# Shaping a minibinder against phosphoglycerate mutase

The target is 2,3-diphosphoglycerate-dependent phosphoglycerate mutase from Lentilactobacillus.

Target sequence: MDLKIQKFLRCSIVVNQCKACFERTNHQMKTIYFVRHGQTLLNQFHRMQGWVDSPLTKKGESQAKATGERLADVTFSLAISSDMMRAIHTLDIILAQNKHADTIKREVHQDVREIYFGSFEGIDSVQTWNMISRPLGYLTQEALINQYGLLKVRDFMHDADPFHEAETADHTEIRIKNAVSKITNELQDGENALVVSHGTLLRNLATIYSADGTIAKQPQNGSVTILDVTSAPKVIPSGQ

Starting binder sequence: DDLIELIEKEKKKADKNWDDKKLQKKLLLKIFEKAQEKGVEFDEKFKKDVGKKEASYAEFMVLANRIADFYKILKANQ

Computed backbone of the complex, before any changes:
């Protein structure tokens, strides 16, 4: 075997394993990286946090930094947050770690806000789900989800809300689908978007676009959900 | 304060009897009457609903907490 061929094959293997060469192999793929914002004060106190807002904790800042470090080498053309300060601040920290940050177009989208919890905003989470699940014959939110599916639970919260202001199942589904479509349409083939959003929204999104029809787990603060939007949107494996 | 004390007392009763919608309504009306005596104002839609139905556990807890919060704001502005 020719020594030049063996040396070339080892060089080709190293070049083929380089990040840039690997990314070129998937040139036509469109991908959205969804991140749940870092821990906040209201998360730490177990309060319903939809459209109410609170600052990131020191742990929340560290979670955002760690996520930013994991994504530092990914090239994003588009970075989006909701208009909540917890999402904006998380995105700031993530982008500070990214090697390509100077070229990223940045936007704020209301469509990626957390679910609106209506009358339950700011209330203790355990108490909230006691108010909703007990009258239905269940002990917990998770029991309701297992029986009726994730999206239906939005209607249970809406119906329990004395002012009927909490976001419905239909509105949640439509808003998620519109948000994904809008972001997808801003991407060219081979481009990636980074989106900082919220736990309940992302759980519903990951369930709607699940590859195997399973109900997603509640995402942890700073975790990443990857959506392939090249054709029909579909969740693909990530490291969370 | 005797309104806040009433609200906390009735919340404990409401939690123990979460499935008794007639009791929930009775406890809520007791809070409404006391809150009106203390100067909390309720809109006309709210007043009409008070007389017409049972109350769910969630309706009691949400409204009891809101009344407590409105009263604290009212007191803070005196």
């Amino acid at each position: 075997m020719d020594l030049k061929i063996q040396k070339f094959l080892r060089c080709s293997i190293v070049v083929n394993q380089c990040k840039a060469c690997f990314e070129r192999t998937n040139h036509q793929m469109k991908t959205i990286y969804f991140v749940r914002h870092g821990q906040t004060l209201l998360n730490q106190f177990h309060r319903m946090q939809g459209w109410v807002d609170s600052p990131l904790t020191k742990k929340g800042e560290s979670q955002a930094k760690a996520t930013g470090e994991r994504l530092a080498d990914v090239t994003f053309s588009l970075a989006i947050s909701s208009d909540m300060m917890r999402a904006i601040h998380t995105l700031d920290i993530i982008l500070a770690q990214n090697k390509h940050a100077d070229t990223i177009k940045r936007e704020v989208h209301q469509d990626v806000r957390e679910i609106y919890f209506g009358s339950f905003e700011g209330i203790d989470s355990v108490q909230t789900w006691n108010m909703i699940s007990r009258p239905l014959g269940y002990l917990t939110q998770e029991a309701l989800i297992n029986q009726y599916g994730l999206l239906k639970v939005r209607d249970f919260m809406h119906d329990a809300d004395p002012f009927h202001e909490a976001e419905t199942a239909d509105h949640t589904e439509i808003r998620i689908k519109n948000a994904v479509s809008k972001i997808t349409n801003e991407l060219q083939d081979g481009e990636n978007a980074l989106v900082v959003s919220h736990g309940t929204l992302l759980r519903n999104l990951a369930t709607i676009y699940s590859a195997d029809g399973t109900i997603a787990k509640q995402p942890q603060n700073g975790s990443v959900t990857i959506l392939d939007v090249t054709s029909a949107p579909k969740v693909i494996p990530s490291g969370q | 304060d005797d309104l806040i004390e009433l609200i906390e007392k009735e919340k404990k009763k409401a939690d123990k009897n979460w499935d008794d919608k007639k009791l929930q309504k009775k406890l809520l009306l007791k809070i409404f009457e006391k809150a009106q005596e203390k100067g909390v104002e309720f809109d006309e839609k709210f007043k009409k609903d008070v007389g017409k139905k049972e109350a769910s556990y969630a309706e009691f807890m949400v409204l009891a907490n809101r009344i407590a919060d409105f009263y604290k704001i009212l007191k803070a502005n005196q």

Every structure and every effect on binding described here is predicted by computation rather than measured.

## The binder's loop and nearby helices

What happens when the binder's loop carries the replacement Asp19 to Leu? The design scores far below the start. Asp19 has no steady contact with the target, and with Leu the binder cannot be placed reliably, so the contacts offer no explanation. The starting design remains the current lead.

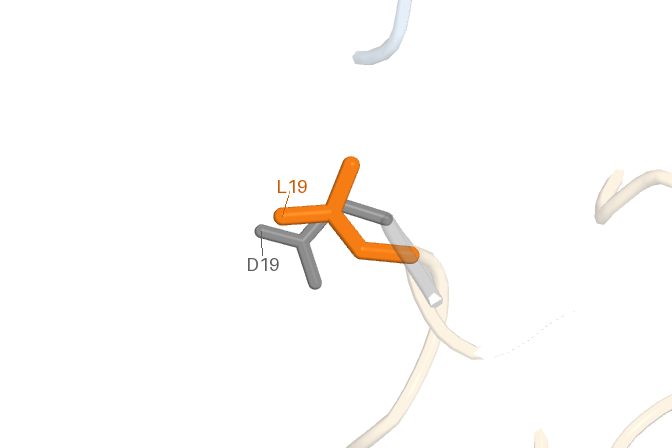
Asp19 to Leu, with the old side chain gray and the new one orange; target residues, blue in close-ups, are too distant to appear here. In every panel, a dashed line is a polar contact in that particular model; the discussion ignores those that don't recur across predictions.

What if Asp19 to Leu comes with Asp49 to Val in helix 3 and Glu59 to Gln in helix 4? Predicted affinity rises sharply, and this design becomes the current lead. Neither aspartate has a steady target contact, whereas Leu19 rests on the target's Pro135, and Val49 on its Pro162 and Phe163. Gln59 keeps the glutamate's contact with Pro162 and adds a hydrogen bond to the backbone of target Asp159.

Elsewhere, binder Phe46 gains contact with Phe163 and binder Leu63 with Pro162, while the binder's Tyr57, Val62 and Arg66 lose packing against Asn130, Ser119 and Phe163, respectively. Shedding negative charges plausibly suits a surface of nonpolar rings and acidic residues, but no single replacement can take the credit.

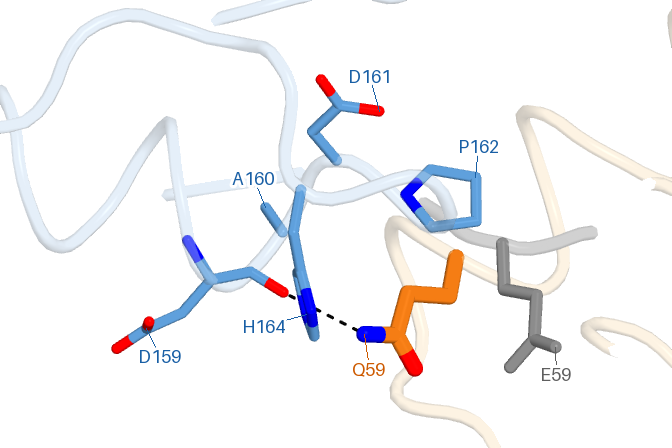
Glu59 to Gln, with target Asp159, Ala160, Asp161, Pro162 and His164.

With those replacements carried forward, how does Trp18 to Tyr in the loop fare? It scores above the current lead and takes its place. In the preceding design Trp18 lies against the target's Arg134 alone, while Tyr18 meets both Arg134 and Pro135. The smaller aromatic ring may fit this stretch of target helix more closely.

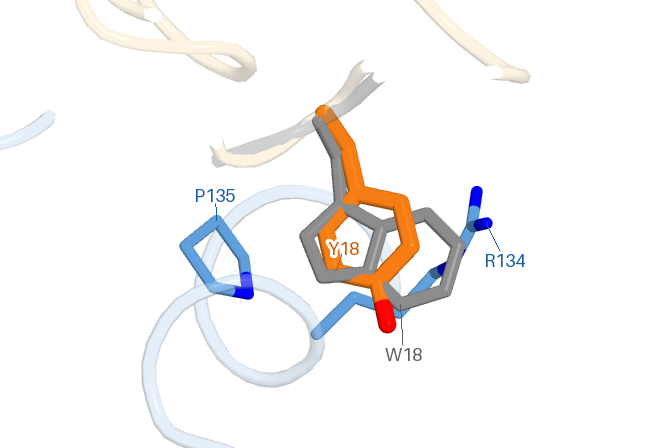
Trp18 to Tyr, beside target Arg134 and Pro135.

What does Lys16 to Glu do in helix 1? Predicted affinity is essentially unchanged, and the current lead keeps Lys16. Neither side chain has a lasting contact with the target, which probably explains why reversing the charge matters so little.

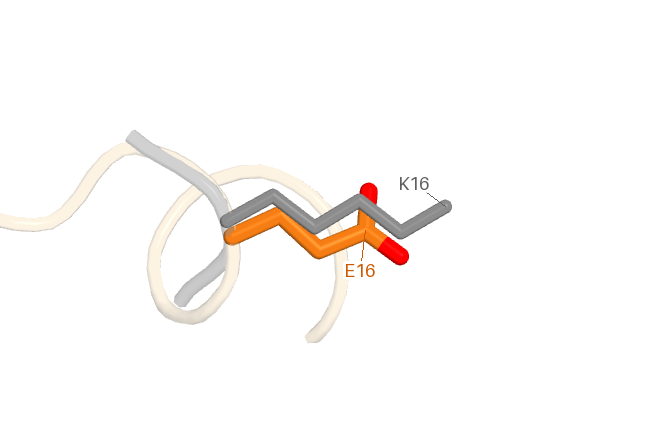
Lys16 to Glu, with no target residue near enough to be drawn.

## Around the target's Phe163

How does the calculation treat Arg66 to Gly in helix 4? It strongly disfavors the design. Arg66 only grazes the target's Ser119 and Phe163; Gly66 has no steady contact, and the binder shifts on the target. Such light contacts hardly explain so large a loss. Glycine makes a backbone more flexible, so it may unsettle the helix that supplies much of the interface.

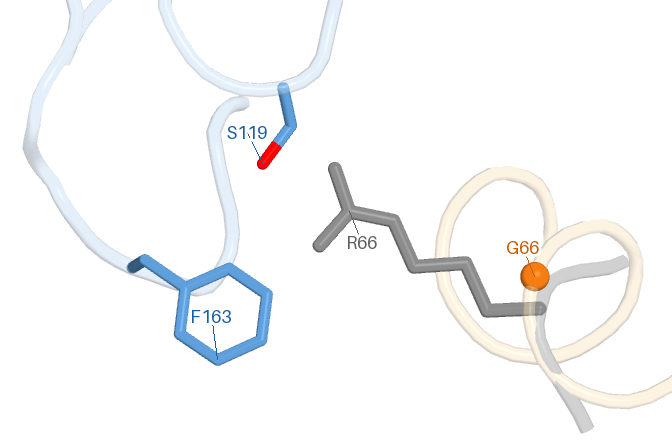
Arg66 to Gly, with target Ser119 and Phe163.

What follows from Phe46 to Gln in helix 3? Predicted affinity falls steeply. The binder's Phe46 sits against the target's Phe163, and with Gln there is no dependable model of the complex. A flexible polar side chain is probably a poor substitute in this aromatic pairing, and it might also support the binder's own fold less well.

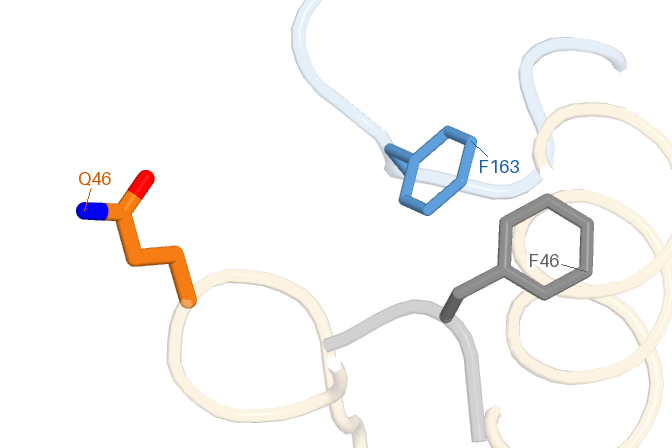
Phe46 to Gln, laid onto the earlier design's pose, with target Phe163.

And what of its neighbor, with Lys45 to Gly? The modelled interaction gets weaker. Lys45 lies along the target's Phe163 and forms a salt bridge with its Glu165, a double role suited to a hydrocarbon chain with a charged tip. Gly45 loses the salt bridge and only brushes the ring. This design alone cannot show which loss matters more.

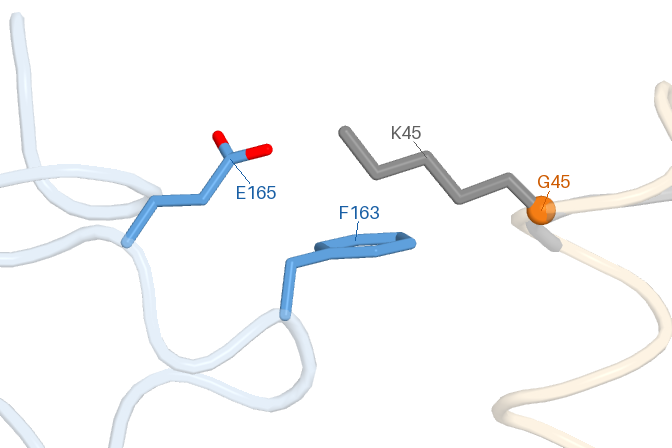
Lys45 to Gly, with target Phe163 and Glu165.

## Along the target helix from Met131 to Pro135

What comes of combining Tyr18 to Ile, Leu19 to Ser and Arg66 to Asn? The design scores below the current lead. Ile18 retains the tyrosine's contacts with target Arg134 and Pro135, but the short, polar Ser19 gives up the leucine's contact with Pro135. Asn66 loses the arginine's faint touch on Ser119 and Phe163. Reduced coverage of the target may contribute, though the cost cannot be divided among the replacements.

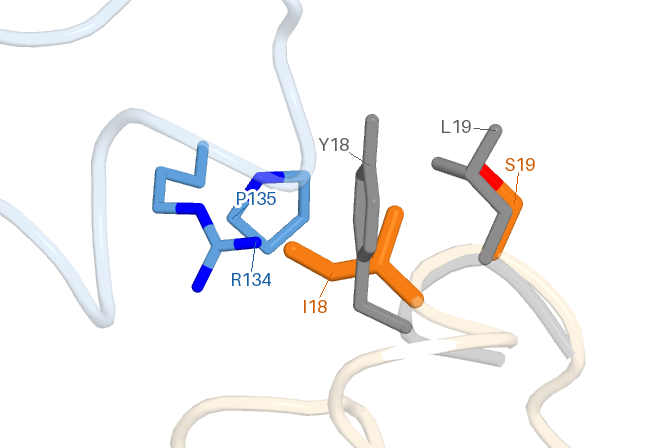
Tyr18 to Ile and Leu19 to Ser, with target Arg134 and Pro135.

Where does Tyr18 to Gln, made alone, leave the binder? Predicted affinity falls. Gln18 still meets the target's Pro135 but no longer lies against Arg134. A flat aromatic ring offers an arginine a broad surface, which glutamine probably cannot match. Together with the tryptophan comparison, this suggests that both the ring and its size count.

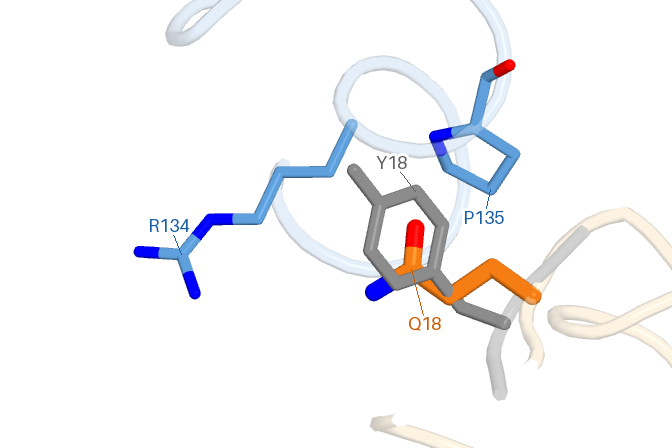
Tyr18 to Gln, with target Arg134 and Pro135.

How does helix 4 respond to Ala58 to Trp, Val62 to Arg and Arg66 to Leu together? The combination is heavily disfavored by the calculation. In the current lead, Ala58 sits against target Met131 and Ala160, Val62 meets Phe120 and Pro162, and Arg66 skims Ser119 and Phe163. The variant has no trustworthy placement. Added bulk and charge at nonpolar contacts are plausible causes, but their effects are mixed here.

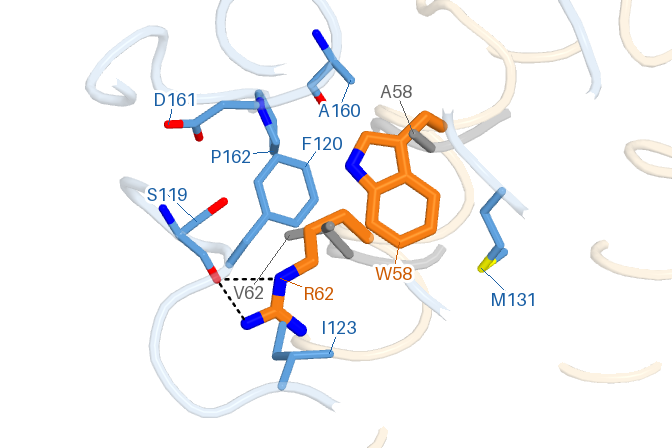
Ala58 to Trp and Val62 to Arg, with target residues including Phe120, Met131, Ala160 and Pro162.

What does Ala58 to Trp do by itself? The design scores far below the current lead, so this replacement is sufficient for a large loss. Alanine's methyl group fits against the target's Met131 and Ala160, and with tryptophan the calculation finds no convincing arrangement. The likely reason is that the two proteins approach too closely here to admit a large ring system.

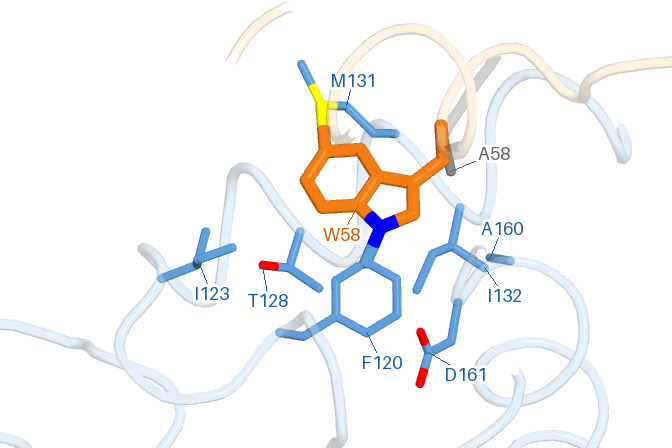
Ala58 to Trp, with target residues including Phe120, Met131, Ile132 and Ala160.

Back in the binder's loop, what is the effect of Leu19 to Lys? The design scores about level with the current lead, which retains Leu19. Leucine rests on the target's Pro135, while lysine makes only glancing contact with it. That packing therefore seems to contribute little: a contact can be present in a model without being important to it.

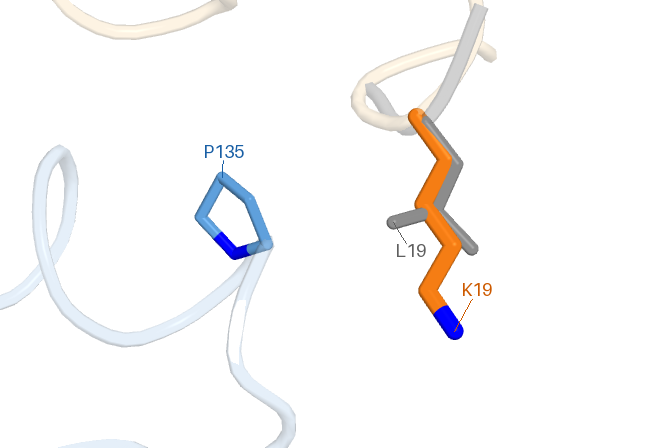
Leu19 to Lys, beside target Pro135.

## Across the face of the binder's helix 4

What happens with Tyr18 to Glu, Tyr57 to Gln and Leu63 to Ile? The modelled interaction gets much weaker. Glu18 loses the target's Pro135 and hardly reaches Arg134, despite their opposite charges. Binder Tyr57 lies against Met131 and Pro135 and hydrogen bonds to Arg134, whereas Gln57 keeps only Met131. Ile63 holds the leucine's contact with Pro162 but loses Phe163.

The changes spread. The salt bridge from binder Asp15 to Arg134 disappears, as do the contacts of binder Lys45 with Phe163 and Glu165. New packing of binder Ala58 against Phe120, and of Val62 against Ser119 and Phe163, does not compensate. Removing both tyrosine rings may loosen the hold on the target helix, although Ile63 could share the responsibility.

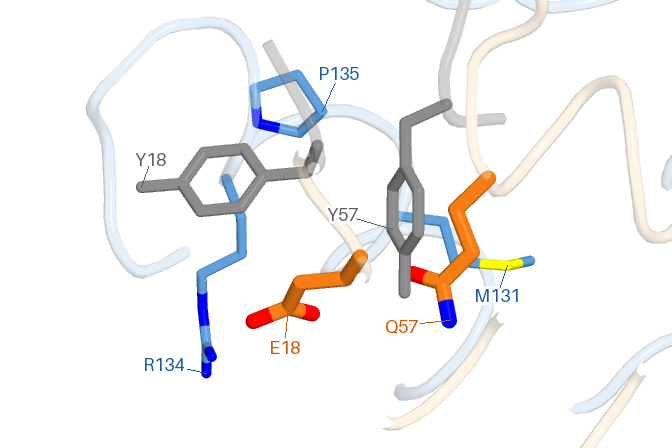
Tyr57 to Gln and Tyr18 to Glu, with target Met131, Arg134 and Pro135.

How do Tyr57 to Arg, Val62 to Ile and Leu63 to Ser fare as a set? Predicted affinity falls a long way, and the binder's position becomes uncertain. The original side chains cover a largely nonpolar target surface made of Phe120, Met131, Pro135, Pro162 and Phe163. Arg57 would bring positive charge near the target's Arg134, Ile62 would add bulk, and Ser63 would remove hydrophobic surface. Any of these could contribute.

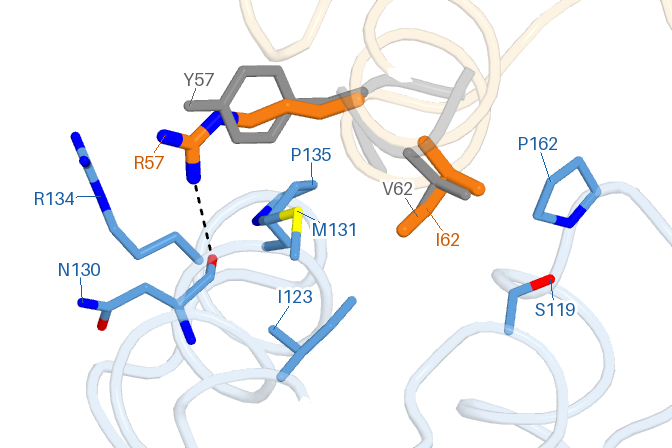
Tyr57 to Arg and Val62 to Ile, with target residues including Ser119, Met131, Arg134, Pro135 and Pro162.

What if Asp15 to Trp in helix 1 accompanies Leu63 to Tyr and Arg66 to Asn? The calculation strongly disfavors this design and yields no reliable complex. Tryptophan cannot reproduce the salt bridge from Asp15 to target Arg134. Tyrosine may be too large for the leucine's place against Pro162 and Phe163, and asparagine lacks the arginine's reach toward Ser119 and Phe163. These remain inferences from the current lead's contacts.

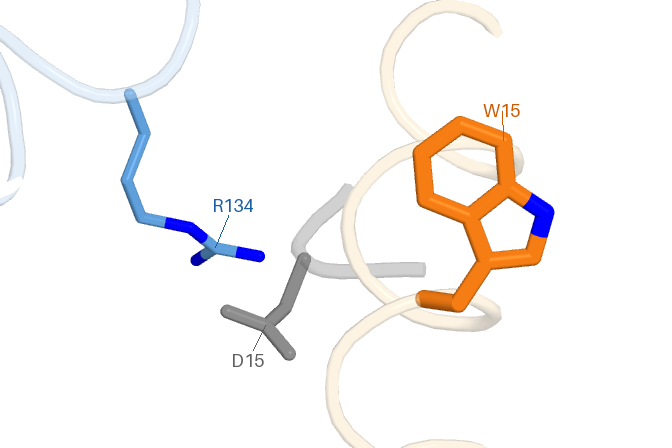
Asp15 to Trp, laid onto the earlier design's pose, with target Arg134.

Where do Leu19 to Ile, Tyr57 to Val and Ala58 to Lys place the design? It scores far below the current lead, with no credible binding geometry. Valine cannot supply the tyrosine's hydrogen bond to target Arg134, and lysine would put a long, charged chain in the alanine's space by Met131 and Ala160. Ile19, replacing the leucine on Pro135, seems a less likely cause because that position tolerates lysine, but this design does not separate the effects.

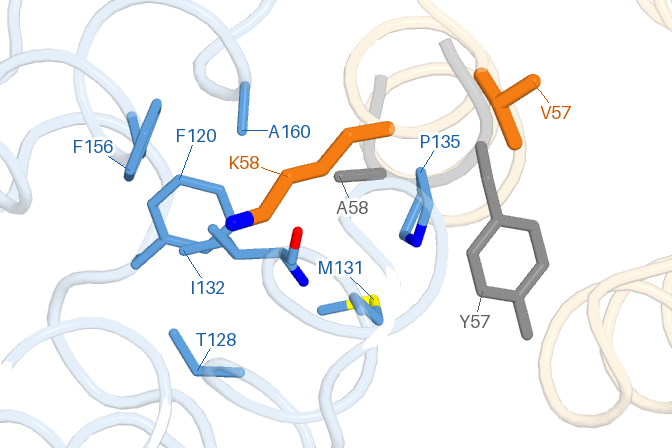
Ala58 to Lys and Tyr57 to Val, laid onto the earlier design's pose, with target residues including Phe120, Met131, Pro135 and Ala160.

## Helix 3 and the target loop from Pro162 to Glu165

What does the calculation make of Val49 to Trp? The modelled interaction gets weaker. In the current lead Val49 contacts the target's Phe163, while Trp49 lies against both Pro162 and Phe163 and hydrogen bonds to the Pro162 backbone. These added contacts do not explain the result. Accommodating the large ring may cost more than they return.

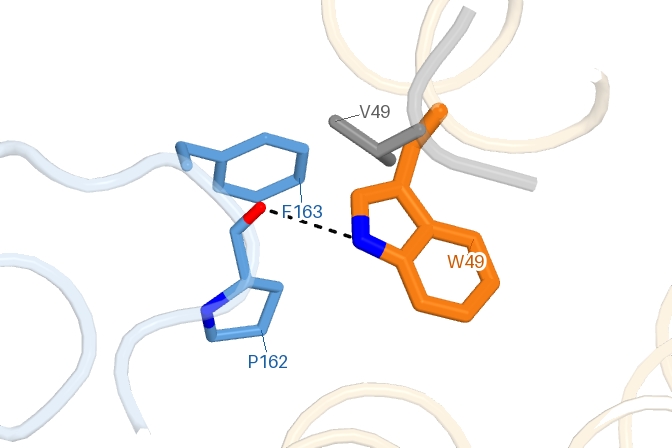
Val49 to Trp, with target Pro162 and Phe163.

How does Lys45 to Tyr compare with the current lead? Predicted affinity falls. Tyr45 preserves the packing against target Phe163 but loses the salt bridge to Glu165. Since glycine and tyrosine both remove the positive charge and both score below lysine, the charge pairing is probably a large part of what this position contributes.

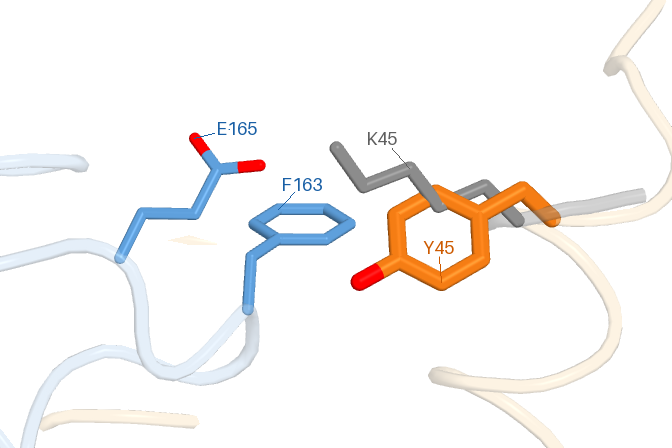
Lys45 to Tyr, with target Phe163 and Glu165.

## The interface as a whole

The best design overall carries Trp18 to Tyr, Asp19 to Leu, Asp49 to Val and Glu59 to Gln. It scores far above the start, and its interface is predicted with confidence.

Final binder sequence: DDLIELIEKEKKKADKNYLDKKLQKKLLLKIFEKAQEKGVEFDEKFKKVVGKKEASYAQFMVLANRIADFYKILKANQ

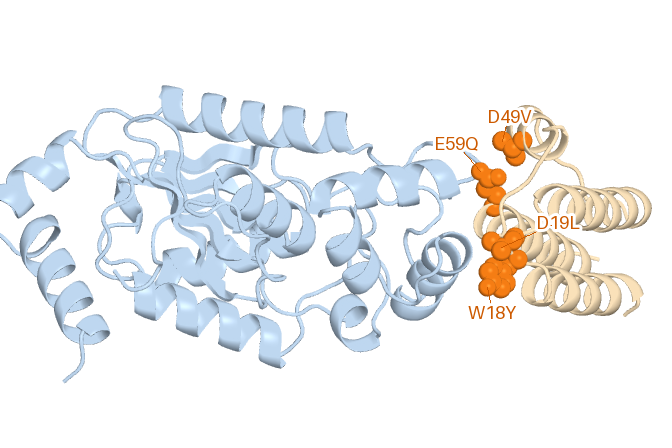
The whole final complex, with the target pale blue, the binder pale orange and the side chains that differ from the start as orange spheres.

The predictions favor a binder with a closely fitted nonpolar face on helix 4. Ala58 sits against the target's Met131 and Ala160, Met61 against Met131, Val62 against Phe120 and Pro162, and Leu63 against Pro162 and Phe163. From helix 3, an aromatic Phe46 and a compact Val49 also cover Phe163. Single replacements support the choices at positions 46, 49 and 58. Positions 62 and 63 change only in combinations, and Met61 is untested.

Around that face, the calculation prefers tyrosine at binder position 18, against the target's Arg134 and Pro135, and lysine at 45, paired with Glu165. The favored design also has Asp15 and Tyr57 making polar contacts with Arg134, and a neutral Gln59 bonding to the backbone of Asp159, though none of these is varied alone. Positions 16 and 19 each tolerate a change of charge.

The predictions argue against bulky side chains at binder positions 49 and 58, glutamine in place of the rings at 18 and 46, and removal of the positive charge at 45. They also disfavor glycine at 66, even though the arginine there makes so little contact with the target.